A binder for this site on the GH-E family nuclease of Gulosibacter bifidus faces a mixed surface. Leucine, isoleucine and proline side chains lie among glutamates, lysines and histidines, so it must cover nonpolar patches without stranding the polar groups away from water or a partner.

Target sequence: MPTHSEGRPLSSNPSNLHKQNSPEADVWHAENRSLHETDLAPTGEPNSYGYDENGIRLPYANDRPKIPLHVIIEVWHRCRGSQLDEIRNGDLALPEPGPNQMYVKLHPHDHSHTNVFEANDARWRIVEWDPNNPMSPRDWDMGHISGHEYWRLRAEYLGEHKDLEYFLKDYLNPENYEVSDPLRNRSHEDELA

Starting minibinder, 63 residues: MLFFFLLSAESAKLFLIFVEDDPNIQKIYAKRIKESGPEKYLKAFTDDEIKKKFLDFYKKYVQ

Structure prediction before any mutation:
């Protein structure tokens, strides 16, 4: 097992660092986030990051699949149901939301909203979405729960070459997502785990 | 999409599964349907055209 002090080549993308399960690999993946999500050529070095044994770019290497609507609907119902239980049990000190509404936690420095609630040492806003009309615009994100961030799954698939079935089973799993505020969600996804 | 507005919430979720057009996701769903069997889908759908679309999917991708 290489150490971070010995096995590291110069500042370029080392060919094997992305394959390691180590803190140094975690830092490499975070620092190379744009390479993880865009612009691999259709062919490349066999078995390198994003390429199969024939040097052909893996599916989704430059884009992620669209999340199916039924997954989004399931995440909404689970998160809203859980939040209603917390409110009704007194664990979340917010008024009960309306039938197509729930609360999302705001980024601490987000002052762009006018109807903000304070509870449980956080600031909250209502998002409204009709799961019976799921094509309507969303004012919320499918946020990844901690430990299931997309960059981690992508690294396992493109870097460690776990198979496509593994990738899609994780990506399509509603339990790996939560209803979240877009600003808060996107700032969280930029942080190292 | 017309069928989505004619379905109950449970039927709409099941319908969205079998009309998926990403071929890699279709393979995942076909495996799920094969493992669970077709019965819950047939019971969820009351519209004959939706049942026919499901059975066509099942024959083509599951069996």
């Amino acid at each position: 097992m290489p150490t971070h002090s010995e096995g590291r080549p110069l500042s370029s993308n080392p060919s094997n660092l992305h394959k390691q399960n180590s803190p140094e690999a975690d830092v490499w993946h975070a620092e190379n986030r744009s390479l993880h999500e865009t612009d691999l050529a259709p062919t490349g070095e066999p078995n390198s990051y994003g390429y199969d044994e024939n040097g052909i770019r893996l599916p989704y290497a430059n884009d992620r699949p669209k999340i199916p609507l039924h997954v989004i609907i399931e995440v909404w119902h689970r998160c809203r149901g859980s939040q209603l239980d917390e409110i009704r049990n007194g664990d979340l000190a917010l008024p009960e939301p309306g039938p197509n509404q729930m609360y999302v936690k705001l980024h601490p420095h987000d002052h762009s909203h006018t109807n903000v609630f304070e509870a449980n040492d956080a600031r909250w806003r209502i998002v409204e979405w009709d799961p019976n009309n799921p094509m309507s615009p969303r004012d919320w994100d499918m946020g990844h729960i901690s430990g299931h961030e997309y960059w981690r799954l992508r690294a396992e698939y493109l870097g460690e070459h776990k198979d496509l079935e593994y990738f899609l089973k994780d990506y399509l799993n509603p339990e790996n997502y939560e209803v979240s505020d877009p600003l808060r969600n996107r700032s969280h996804e930029d942080e190292l785990a | 999409m017309l069928f989505f507005f004619l379905l109950s919430a449970e039927s709409a979720k099941l319908f969205l599964i079998f009309v998926e057009d990403d071929p890699n996701i279709q393979k995942i769903y076909a495996k799920r349907i094969k493992e669970s069997g077709p019965e819950k889908y047939l019971k969820a759908f009351t519209d004959d055209e939706i049942k026919k679309k499901f059975l066509d999917f099942y024959k083509k991708y599951v069996q």

All structures and binding outcomes described here come from computation rather than measurement.

At the start, the binder's first helix lies against target Leu69, His70 and Ile73, while its second reaches target Tyr60, His70 and the helical stretch from Leu164 to Leu172. Each trial changes binder residues in the running best, initially this starting design.

## Trial 1: positions 20 and 24

Glu20Gln with Asn24Asp scores far below the starting design. Loop residue Glu20 only grazes target Pro68, whereas Asn24, in the second helix, hydrogen-bonds to target Tyr60 and rests on Leu164. Aspartate lacks the amide's hydrogen-bond donor, but the variant cannot be placed reliably, so the cause remains open.

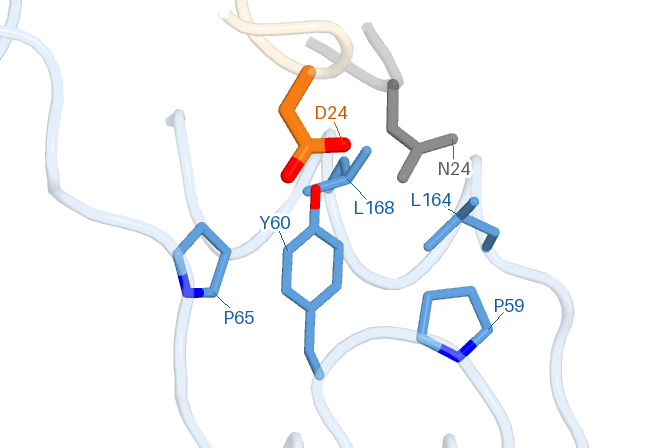
Asn24Asp overlaid on the earlier pose near target Tyr60 and Leu164, with the old side chain gray, the new one orange and target residues blue. Only one of the repeated predictions is pictured each time, with dashes for its possible hydrogen bonds; the text follows the consensus of the predictions, so the two can differ.

## Trial 2: positions 29 and 31

Tyr29His and Lys31Asp together score below the starting design. In the second helix, Tyr29 lies against target His70 and hydrogen-bonds to it, and Lys31 forms a salt bridge with target Glu165. No dependable pose emerges, but histidine may fall short of His70, and aspartate could repel Glu165.

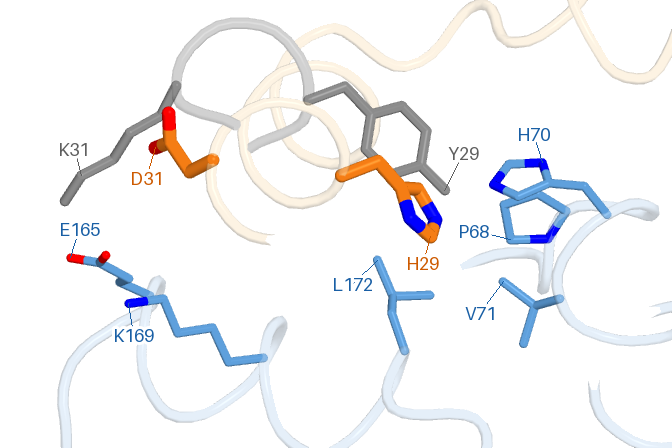
Tyr29His and Lys31Asp, with target His70, Glu165 and Lys169.

## Trial 3: positions 5 and 29

With Phe5Ile and Tyr29Arg, the variant scores far below the starting design. Its placement is uncertain. Loop residue Phe5 has no steady partner beforehand, which makes the loss of the Tyr29 ring and hydroxyl at target His70 the likelier cause.

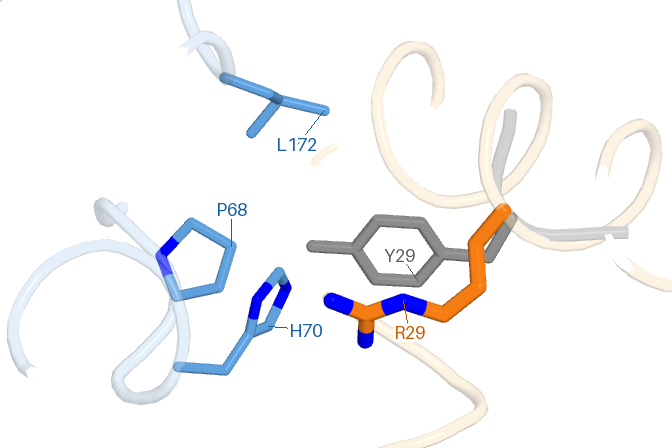
Tyr29Arg overlaid on the earlier pose beside target Pro68, His70 and Leu172.

## Trial 4: positions 4, 25, 28 and 29

The combination of Phe4Arg, Ile25Arg, Ile28Phe and Tyr29Phe scores far below the starting design. Originally, Phe4 meets target Pro134, Ile25 meets target Leu172, and Ile28 meets target Glu165 and Leu168. Putting a charge against Leu172 or removing the hydroxyl that bonds to target His70 could each be costly, but no reliable pose is available to separate the effects.

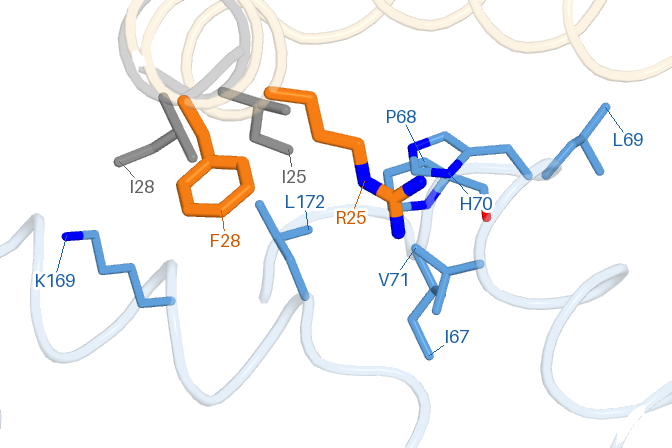
Ile25Arg and Ile28Phe superimposed on the earlier pose near target Pro68, Lys169 and Leu172.

## Trial 5: positions 22, 24, 25 and 32

Asp22Ala, Asn24Lys, Ile25Leu and Arg32Lys give a design that scores far below the start. Both Asp22, in the loop between the helices, and Asn24 originally hydrogen-bond to target Tyr60, while Arg32 has no steady contact. Disrupting those bonds is a plausible cause, as is reshaping residue 25 against target Leu172, though the new arrangement is unresolved.

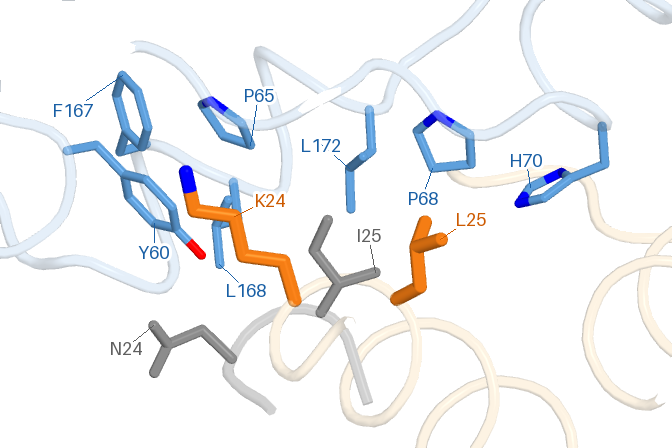
Ile25Leu and Asn24Lys overlaid on the earlier pose near target Tyr60, Pro68 and Leu172.

## Trial 6: positions 24 and 28

Asn24Tyr with Ile28Phe scores far above the starting design and becomes the running best. Tyr24 gives up the hydrogen bond to target Tyr60 and instead lies against Pro59, Tyr60 and Leu164. Phe28 keeps the contacts with target Glu165 and Leu168 and extends to Lys169 and Leu172. The binder shifts, and its Asp22 settles against Tyr60.

The larger rings probably bury more nonpolar surface, although neither can be credited alone. Ile28Phe also appears in trial 4, so the accompanying changes evidently matter.

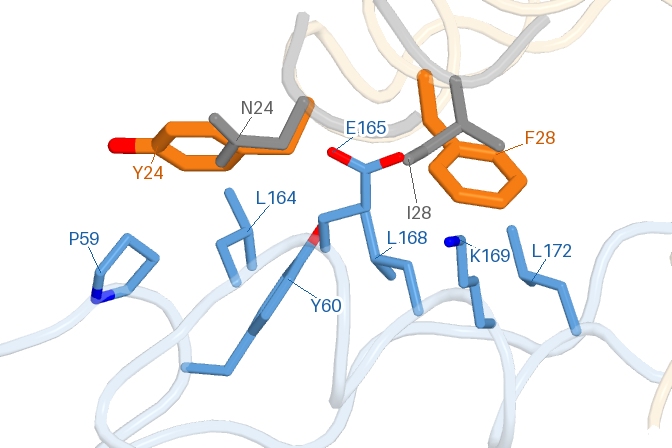
Asn24Tyr and Ile28Phe, with target Tyr60, Leu164, Leu168 and Leu172.

## Trial 7: positions 6 and 22

Leu6Ile plus Asp22Ser scores far below the running best. In that design, Leu6 touches target Asn173, and Asp22 both contacts and hydrogen-bonds to target Tyr60. The pose moves, and neither new loop residue holds a steady contact. Serine may be too short, and too weak an acceptor, to replace the carboxylate.

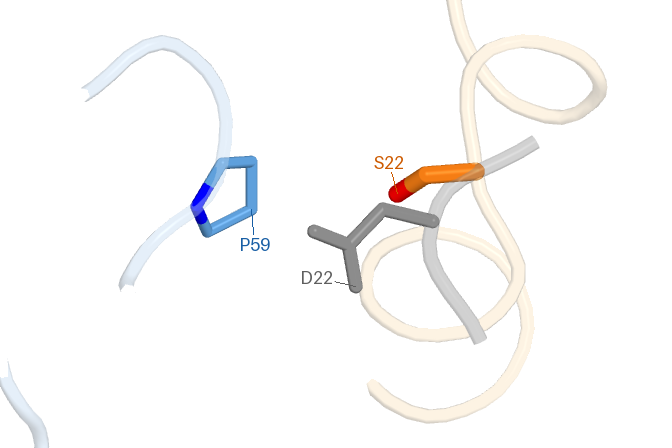
Asp22Ser near target Pro59, with the old binder overlaid on the new pose.

## Trial 8: positions 8, 14, 18 and 31

A variant carrying Ser8Ala, Leu14Ile, Phe18Asn and Lys31Arg scores below the running best. Despite a shifted pose, residue 14 still meets target His70 and Ile73, and residue 8 remains without a partner. Arg31 preserves the salt bridge to target Glu165 but loses the close packing. Asn18 retains target Leu69 while losing Ile73 and Pro134, suggesting that a small amide covers this nonpolar patch poorly.

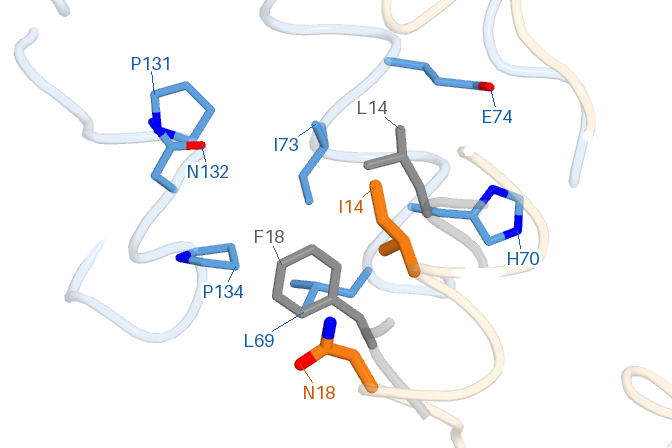
Leu14Ile and Phe18Asn, with target Leu69, His70, Ile73 and Pro134.

## Trial 9: positions 18 and 29

Phe18Ile and Tyr29Gln score far below the running best. Both remove aromatic rings, one spanning target Leu69, Ile73 and Pro134, the other lying on target His70 and Leu172. The variant has no trustworthy pose, so lost ring packing and a lost hydrogen bond to His70 are only inferred causes.

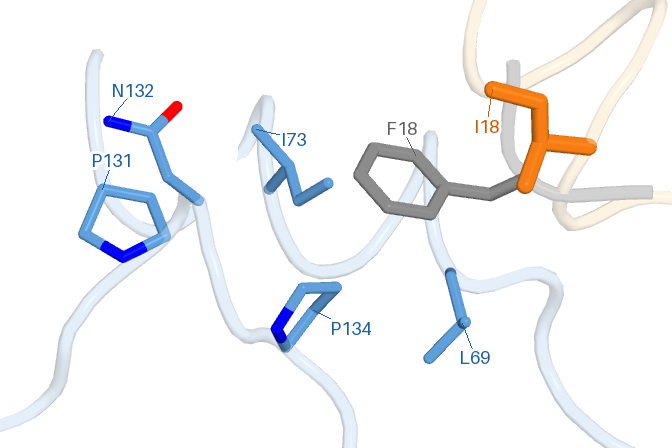
Phe18Ile superimposed on the earlier pose near target Leu69, Ile73 and Pro134.

## Trial 10: positions 17 and 19

After Ile17Asn and Val19Ser, the design scores above the running best, and both changes carry forward. These positions, in the first helix and the following loop, have no steady target contact before or after, so contacts do not explain the gain. Polar side chains may simply suit positions open to water.

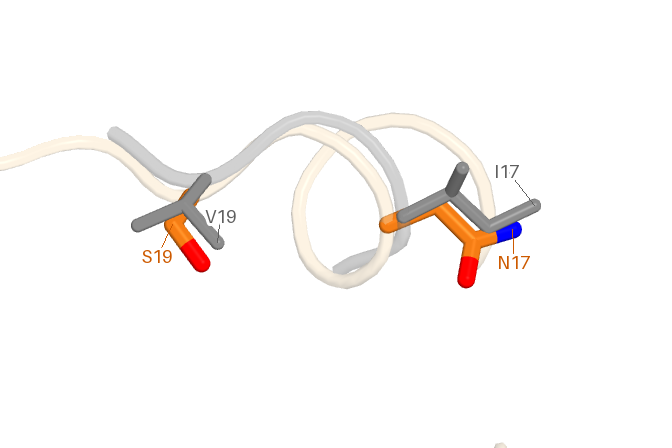
Val19Ser and Ile17Asn, with no target residue close enough to draw.

## Trial 11: positions 15 and 18

Pairing Phe15Leu with Phe18Met yields a design that scores far below the running best. Beforehand, Phe15 in the first helix rests on target His70, and Phe18 on target Leu69 and Pro134. The variant cannot be positioned with confidence. Both replacements are nonpolar, which suggests that ring shape matters at one or both sites.

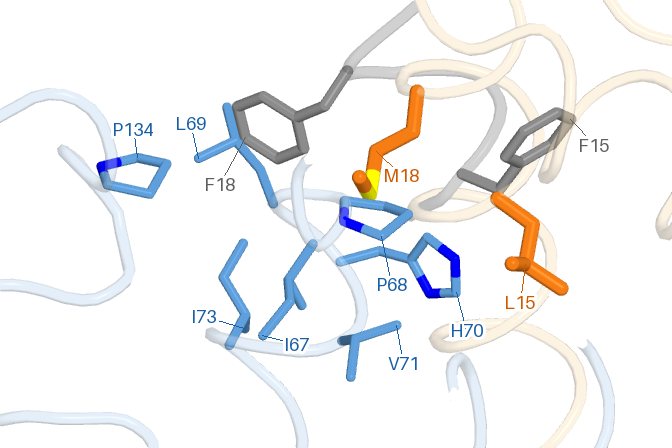
Phe18Met and Phe15Leu overlaid on the earlier pose near target Leu69, His70 and Pro134.

## Trial 12: positions 4, 11, 28 and 31

Phe4Glu, Ser11Thr, Phe28Val and Lys31Phe together score far below the running best. Thr11 keeps the hydrogen bond to target Glu74 and adds packing, and residue 4 loses only a glancing contact. The damage more likely lies in the second helix: Val28 retains target Leu168 but no longer reaches Lys169 or Leu172, and Phe31 forfeits the salt bridge and packing with target Glu165.

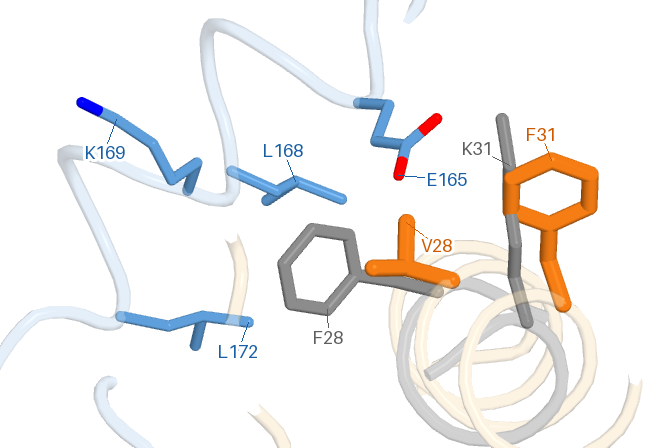
Phe28Val and Lys31Phe, with target Glu165, Leu168, Lys169 and Leu172.

## Trial 13: positions 4, 18, 24 and 32

With Phe4Ile, Phe18Tyr, Tyr24Glu and Arg32Phe, the variant scores above the running best and replaces it. Tyr18 keeps a ring on target Leu69 and Pro134, Glu24 retains target Tyr60 and Leu164 but loses Pro59, and Ile4 just brushes target Asn173. Target Glu165 loses a salt bridge to binder Arg32 and its packing against Lys31, while binder Phe3 gains target His148. These mixed shifts do not clearly explain the improvement.

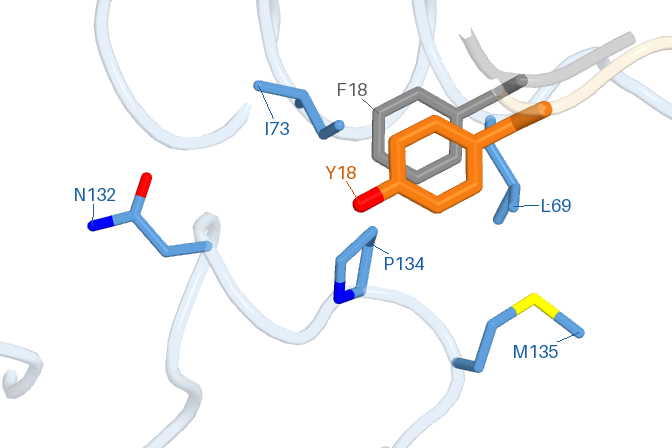
Phe18Tyr, with target Leu69, Ile73 and Pro134.

## Trial 14: positions 3 and 5

Phe3Tyr with Phe5Tyr scores far below the running best. In the binder's opening loop, Phe3 lies on target His148 and Glu175, and Phe5 on target Lys169, Leu172 and Asn173. Each change adds only a hydroxyl, yet no reliable pose remains. At least one site may lack room or a hydrogen-bond partner for it.

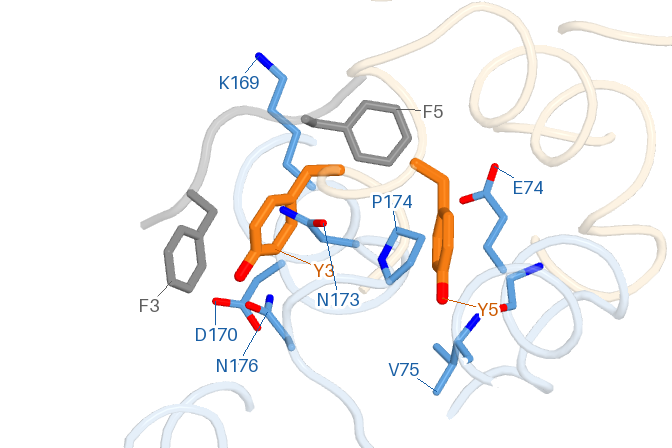
Phe3Tyr and Phe5Tyr overlaid on the earlier pose near target Lys169, Asn173 and Asn176.

## Trial 15: positions 4, 19, 24 and 28

The set Ile4Phe, Ser19Gly, Glu24Leu and Phe28Ile scores below the running best. Phe4 and Gly19 make no steady contact. Leu24 regains target Pro59, but Ile28 loses target Lys169 and Leu172, consistent with a preference for the larger ring. Elsewhere, binder Phe3 leaves target His148, and binder Phe5 leaves Lys169, which Phe32 now touches.

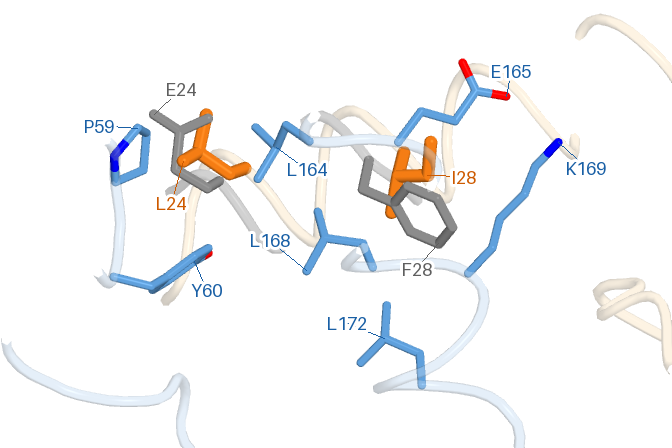
Phe28Ile and Glu24Leu, with target Pro59, Tyr60, Lys169 and Leu172.

## Trial 16: positions 1, 3, 18 and 29

Met1Ser, Phe3Gln, Tyr18Val and Tyr29Val score far below the running best. Met1 only skims target His148, but the other changes remove rings from target His148 and Glu175, from Leu69 and Pro134, and from His70 and Leu172, respectively. That combined loss is a likely explanation, although the variant's placement is uncertain.

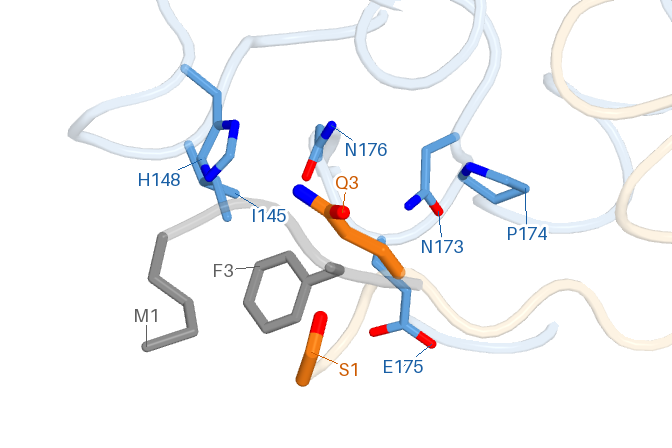
Phe3Gln and Met1Ser superimposed on the earlier pose near target Ile145, His148 and Glu175.

## What the predictions favor

The best design overall comes from trial 13 and scores far above the start. It carries Phe4Ile, Ile17Asn, Phe18Tyr, Val19Ser, Asn24Glu and Ile28Phe, and its interface is predicted with confidence.

Final sequence: MLFIFLLSAESAKLFLNYSEDDPEIQKFYAKFIKESGPEKYLKAFTDDEIKKKFLDFYKKYVQ

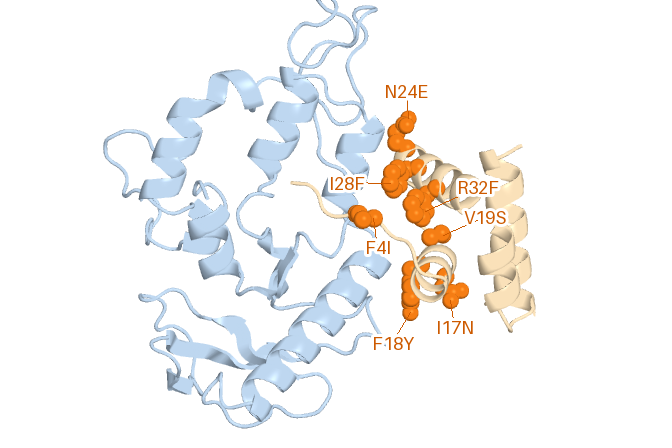
The final complex, with the target pale blue, the binder pale orange and side chains that differ from the start as orange spheres.

The predictions favor aromatic rings spread across the site, though no trial isolates a single change. Binder Phe28 covers target Glu165, Leu168, Lys169 and Leu172, with nonpolar Ile25 nearby on target Pro68 and Leu172. Binder Tyr29 hydrogen-bonds to target His70, which Leu14 and Phe15 also contact. Phenylalanine or tyrosine at position 18 suits target Leu69 and Pro134, while Phe3 and Phe5 extend the interface to target His148 and Asn173.

The favored polar links join binder Ser11 to target Glu74, Asp22 to target Tyr60, and Lys31 to target Glu165. Position 24 accepts tyrosine or glutamate against target Tyr60 and Leu164, and positions 17 and 19 can be polar.

For predicted binding, the changes to avoid are replacing Tyr29, shrinking Phe28, removing the rings at 15 and 18, adding hydroxyls at both 3 and 5, and giving up the carboxylate at 22 or the positive charge at 31.